Scientist: The target is the transcriptional repressor NrdR, with this sequence: MKCPSCQHNGTRVLDSRPVDDGKSIRRRRECESCHYRFTTFEKVEETPLIVVKKEGVREEFSREKMLRGLIKACEKRPVSLKTLEDMCFDIEKELRNQGCSEVKSELVGEMVMDRLAKIDEVAYVRFASVYRQFKDINVFIDELKDLIKKER

The starting minibinder is: GLSIDELIDALIEALKAGTRESLKEIVDLMEKIIQIEKDNPDDKEMPKKIQAFLEEIPALFGDDIRDFLFGQ

Predicted starting complex, target first:
Amino acid sequence: MKCPSCQHNGTRVLDSRPVDDGKSIRRRRECESCHYRFTTFEKVEETPLIVVKKEGVREEFSREKMLRGLIKACEKRPVSLKTLEDMCFDIEKELRNQGCSEVKSELVGEMVMDRLAKIDEVAYVRFASVYRQFKDINVFIDELKDLIKKER
Amino acid sequence: GLSIDELIDALIEALKAGTRESLKEIVDLMEKIIQIEKDNPDDKEMPKKIQAFLEEIPALFGDDIRDFLFGQ
């Protein structure tokens, strides 16, 4: 590996430990020439999953971005961060298991809606109010009434 | 009763507050909005106010939900 300080092609590993729940290996390295010490991370390379948005905009799938949206939908609700993190992980796993490199944002949105309906009804309403882009309040209320019937 | 403006404001606050209130309270407010519009068919401003509310919803929750769903 090339030293970032002197560009010598040769370093030694001083220490290695798993990080990020075992998903990455943190390594402390020292240049064999100039003795500069630095840190590297090793992780499994994943093929990018592309989300195609309504305007045709293509964006790499981001669990962090999805998680931020879910945290906002669940603001002041009794929903744990762990629950939302697990949901994001499960959704990404299901999308990748479909074997397609690109997915429509509508599919991701429906997967989120299905899970929120079971987790918290207010969070579901908040997310639906943005996701569905209702142009008619009667359509909006009908969807919410259907949720009430299912959640008895 | 409440005016259309008061009902819309109450609905916005219910969505933002994220209190222990059930989905039922949100639906009840929406039913009242729908009914007051039906009871006042000559009011040209009520449909505009309802449409403005529907268009304002993404902004209520900041850019995070919108950014995830639609991008900036």

Colleague: All structures and binding changes here are computed, not measured in the lab.

Scientist: Round one is I50Q/F68I/L69Y. I50 touches the target's I137, F68 its K65, M66, V108, V112 and F127, and L69 its F127, V130 and Y131. Does this compromise predicted binding?

Colleague: Yes. I68 reaches only the target's M66 and G69, and loses a backbone hydrogen bond to K53. Y69 shifts to V108, and Q50 only grazes I137. Disrupted hydrophobic packing is the likely cost, so the starting design remains the template.

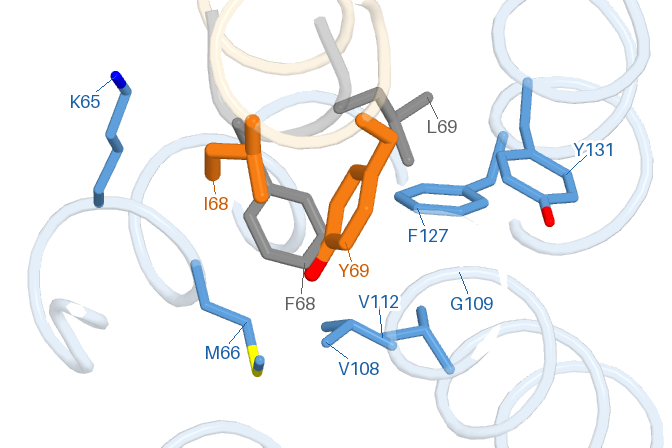
L69Y and F68I near the target's M66, V108 and F127, with old side chains gray, new ones orange and target residues blue. Each close-up shows one of several predicted models, with close polar atoms joined by dashes; only those that persist from model to model count as bonds in the text.

Scientist: In D9A/A10K/L15A, only L15 starts near the target, brushing R126. Is the variant modelled as tighter or looser?

Colleague: Much looser. None of the new residues makes steady contact, and the binder's K16 loses its backbone hydrogen bond to R126. Losing leucine's bulk may unsettle the first helix, though the contacts explain little.

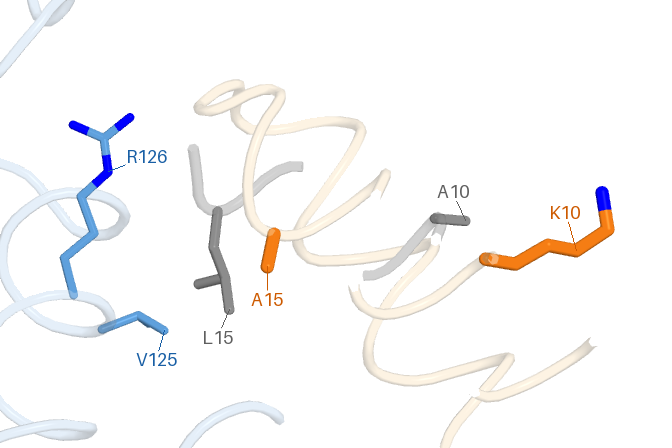
L15A and A10K, with the target's V125 and R126.

Scientist: Take S22H/L23R/M30Q. S22 has no steady contact, L23 lies against the target's E121 and V125, and M30 against I137, F140, I141 and L144. Is that predicted to be favourable?

Colleague: No, strongly unfavourable, and the binder can't be placed reliably. Presumably this largely hydrophobic surface makes a poor home for charged and polar replacements.

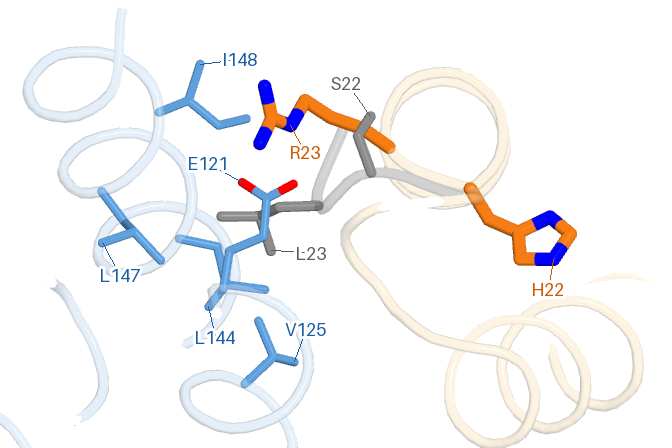
L23R and S22H laid onto the earlier pose, near the target's E121, V125 and L144.

Scientist: In L15F/I26Q/Q51E, the old residues just skim the target's R126, L144 and K135, respectively. How would you describe the predicted impact?

Colleague: Positive, and this becomes the template. F15 rests on the target's V125 and F140, while Q26 makes only marginal contact and E51 nothing steady. The larger ring plausibly fills a gap, though its contribution isn't isolated.

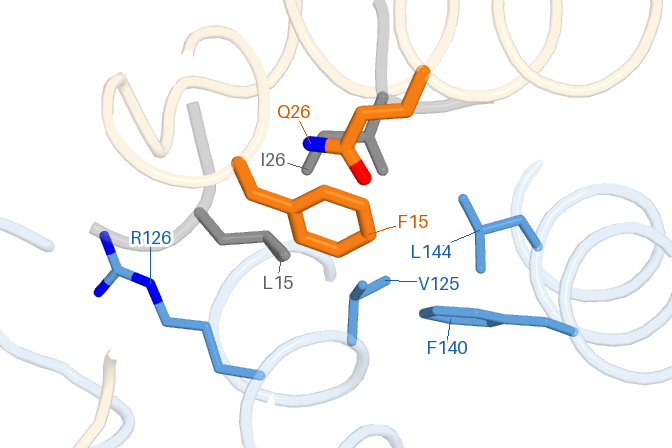
L15F and I26Q beside the target's V125, F140 and L144.

Scientist: P58S/R66K changes residues that both touch the target's V130. Is it predicted to bind more strongly?

Colleague: No, it appears comparable, so the template stays. K66 keeps that contact, while S58 sits loosely by S129 and V130. Lysine preserves arginine's charge and long stem, and the proline seems dispensable.

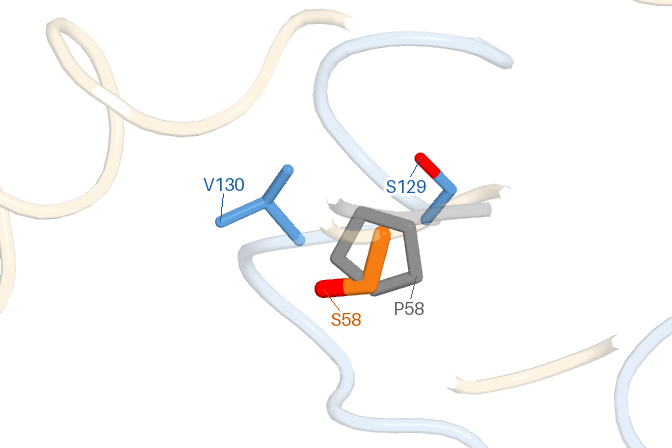
P58S beside the target's S129 and V130.

Scientist: Next is R20H/F61Y/G71W. R20 forms salt bridges with the target's E121 and E151, F61 contacts R126, and G71 hovers near K53, E59 and K65. What is the expected outcome?

Colleague: Probably diminished binding. H20 has only a hydrogen bond to E121, and Y61 stays on R126. W71 reaches the target's V51, F61, M66 and V108, but the binder's D67 and F68 lose interactions with K65. Tryptophan may crowd its neighbours, and histidine largely gives up arginine's charge.

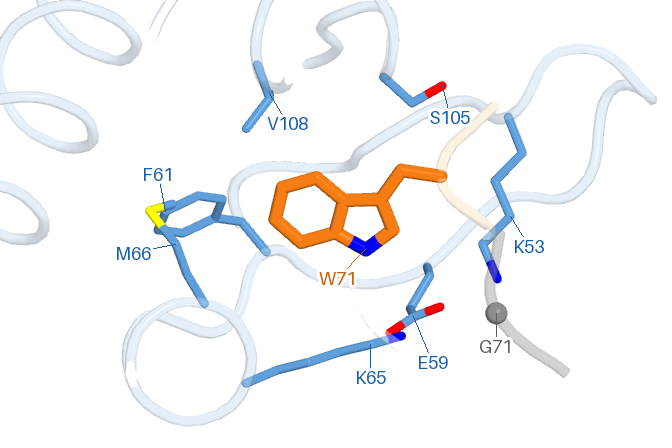
G71W near the target's F61, M66 and V108, with the old binder laid onto the new pose.

Scientist: In Q26N/V27L/G71Y, V27 sits against the target's I141, L144 and K145, while Q26 and G71 hardly touch anything. Does it compromise predicted binding?

Colleague: Yes, severely. N26 remains marginal, L27 adds the target's I148, and Y71 meets K53 and E59, while some packing elsewhere slips. The contacts don't account for so large a drop, though both variants with a ring at 71 fare poorly.

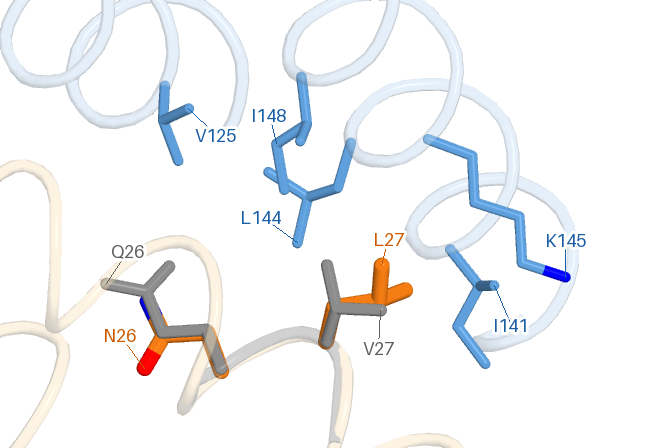
V27L and Q26N beside the target's I141, L144 and I148.

Scientist: What about L54F/P58S? L54 lies along the target's F134, K135, D136, I137 and F140, and P58 touches V130. Tighter or looser?

Colleague: Tighter, by prediction, giving a new template. Both positions keep their partners, and the binder's F15 shifts from F140 toward R126 and S129. P58S was part of a neutral pair earlier, so I suspect the F54 ring, which may fill its site more fully.

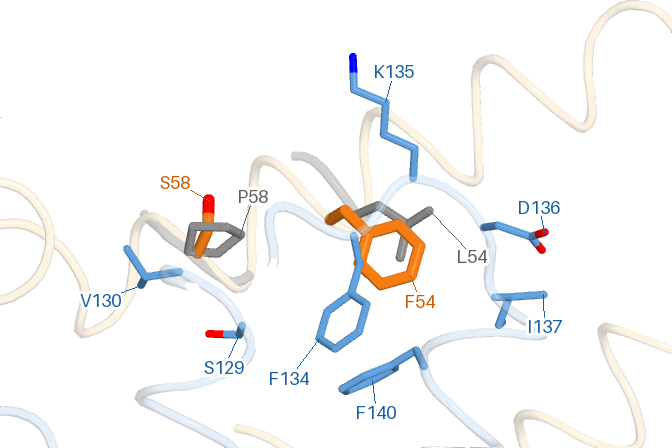
L54F and P58S with the target's V130, F134, I137 and F140.

Scientist: R20K/E31K/F54L alters that ring, R20's salt bridge to the target's E121, and E31's to K145. Is it predicted to be favourable?

Colleague: No, unfavourable. K20 keeps its bridge, but K31 cannot pair with another lysine, and L54 no longer reaches the target's I137 or F140. Charge repulsion and thinner packing could both contribute.

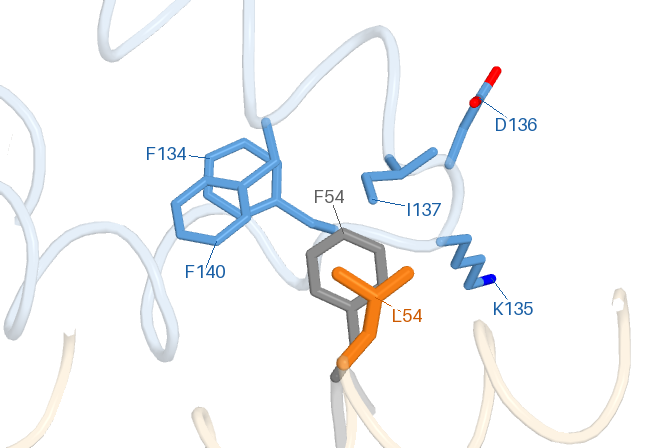
F54L beside the target's F134, I137 and F140.

Scientist: Consider F15I/R66V/Q72R. F15 covers the target's V125, R126 and S129, R66 touches V130, and Q72's backbone hydrogen-bonds to K65. What's the predicted impact?

Colleague: Strongly negative. I15 and V66 make only glancing contact, and R72 has no steady partner. The shorter, branched side chains at 15 and 66 probably can't span the distance.

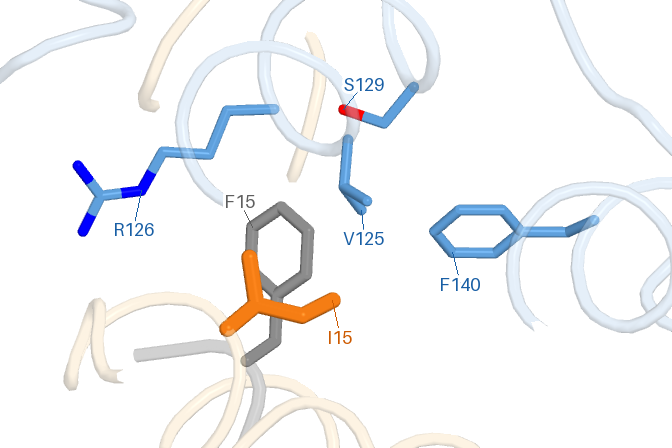
F15I near the target's V125, R126 and F140.

Scientist: In G18P/M30A/D64E, G18's backbone hydrogen-bonds to the target's R77, M30 contacts I137, F140 and I141, and D64 touches R68. Is stronger binding predicted?

Colleague: Yes, and it becomes the template. P18 keeps the hydrogen bond and adds the target's K76, E64 spans R68 and K72, and A30 retains I137 and I141. Proline may stiffen the loop, glutamate reaches further along a basic patch, and alanine may let the helix sit closer. Their effects can't be separated.

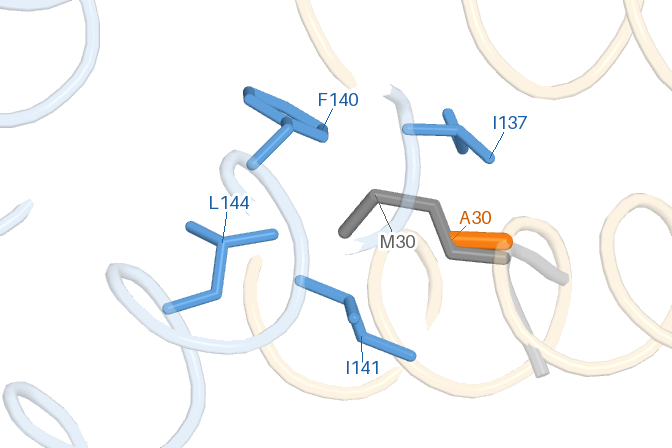
M30A facing the target's I137, F140 and I141.

Scientist: F15R/E31N replaces the ring on the target's V125 and the acid paired with K145. What do you expect for binding?

Colleague: Probably a steep decline. R15 hydrogen-bonds to the target's S129 and V125 backbone and touches F140, but N31 has no salt bridge. Those hydrogen bonds may not repay placing a charge beside hydrophobic residues and R126.

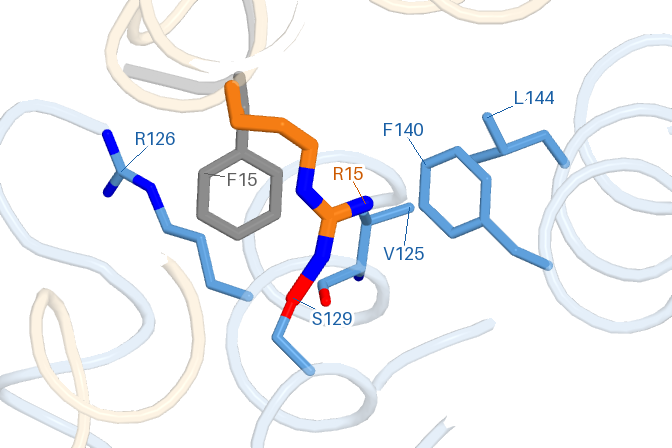
F15R among the target's V125, R126, S129 and F140.

Scientist: Now F61Q/I65Y/F70M. F61 leans on the target's K72 and R126, I65 on G69, F127 and V130, and F70 is peripheral. Does this compromise predicted binding?

Colleague: Yes, badly. Q61 trades the target's K72 for V130, Y65 adds a hydrogen bond to F127's backbone, and M70 meets V130 and Q133. Losing the ring at 61 or crowding 65 could be responsible, but the contacts don't settle it.

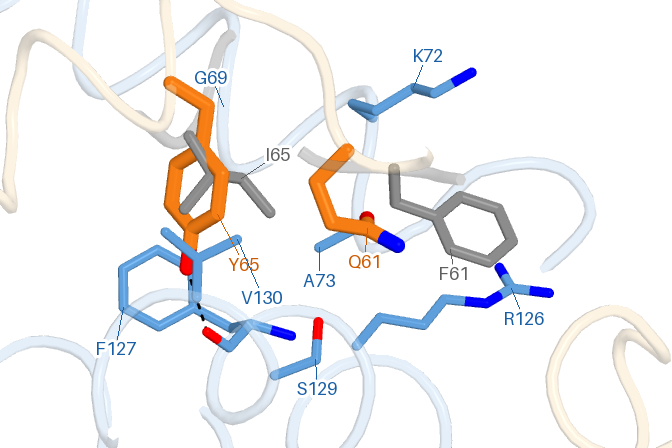
I65Y and F61Q near the target's K72, R126, F127 and V130.

Scientist: R20N/V27T/F61L changes the residues on the target's E121, on I141, L144 and K145, and on K72 and R126, respectively. Is it modelled as tighter or looser?

Colleague: Looser. N20 swaps the salt bridge for hydrogen bonds to the target's R77 and E121, T27 loses L144, and L61 exchanges K72 for V130. Weaker charge pairing and less hydrophobic coverage are plausible causes.

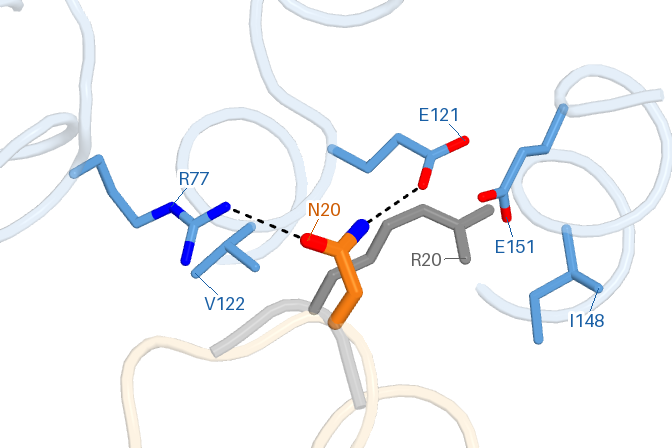
R20N near the target's R77 and E121.

Scientist: In K16M/A30S, K16 only brushes the target's R126, and A30 touches I137 and I141. Is the change predicted to be favourable?

Colleague: It's neutral, so the template stays. Contacts are essentially unchanged. Serine's tolerance suggests that small size matters more than hydrophobicity at 30 in this template.

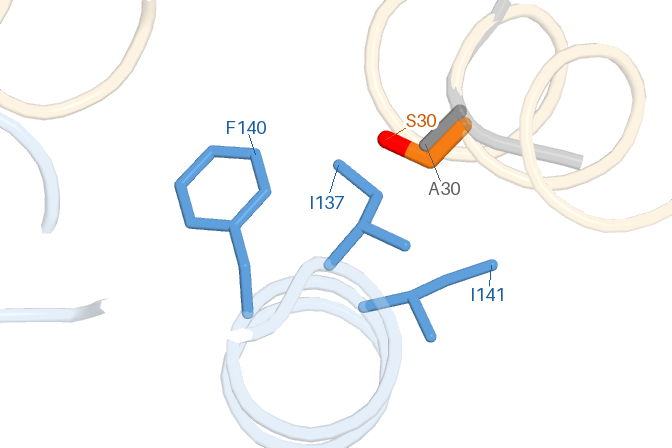
A30S beside the target's I137 and I141.

Scientist: A30L/F54L/F70L replaces that alanine, the ring lying between the target's F134 and F140, and peripheral F70. What is the predicted impact?

Colleague: Strongly negative. L30 trades the target's I137 for F140, L54 loses D136 and F140, and L70 stays marginal. Bulk at 30 may displace the helix, and losing the ring at 54 again accompanies a drop.

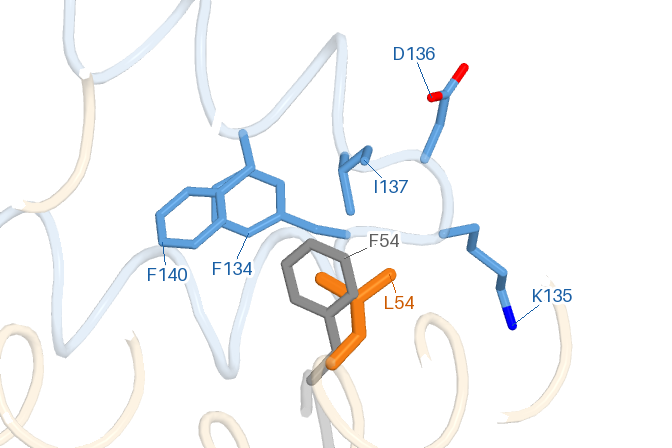
F54L alongside the target's F134, D136, I137 and F140.

Scientist: Which design comes out best?

Colleague: The round eleven template, carrying L15F/G18P/I26Q/M30A/Q51E/L54F/P58S/D64E. It has a confidently modelled interface and is predicted to bind far better than the start: GLSIDELIDALIEAFKAPTRESLKEQVDLAEKIIQIEKDNPDDKEMPKKIEAFFEEISALFGDEIRDFLFGQ

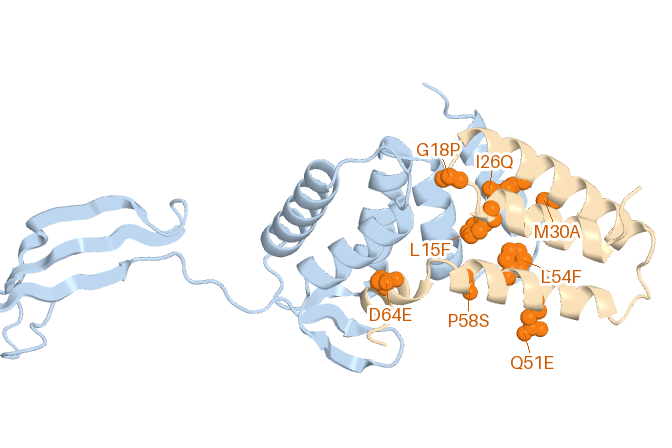
The final complex, with the target pale blue, the binder pale orange and side chains that differ from the start as orange spheres.

Scientist: So what does this target want from a binder?

Colleague: The predictions favour broad hydrophobic coverage. That means phenylalanine at binder position 15, over the target's V125 and R126, and at 54, against F134, I137 and F140. The binder's L23, V27 and I34 follow the surface from V125 to I137, with room for a small residue at 30. Its F61 lies on R126, while I65, F68 and L69 gather around F127.

Around that core, they favour complementary charges: the binder's R20 by the target's E121, E31 by K145, and E64 and D67 along the basic stretch from K65 to K72. The binder's P18 holds a loop against K76 and R77.

They discourage shrinking the aromatic anchors, putting charge at 15 or 23, removing the acid at 31, or adding a ring at 71. These substitutions all came in groups, so each individual lesson is an inference, and extra contacts alone don't ensure better predicted binding.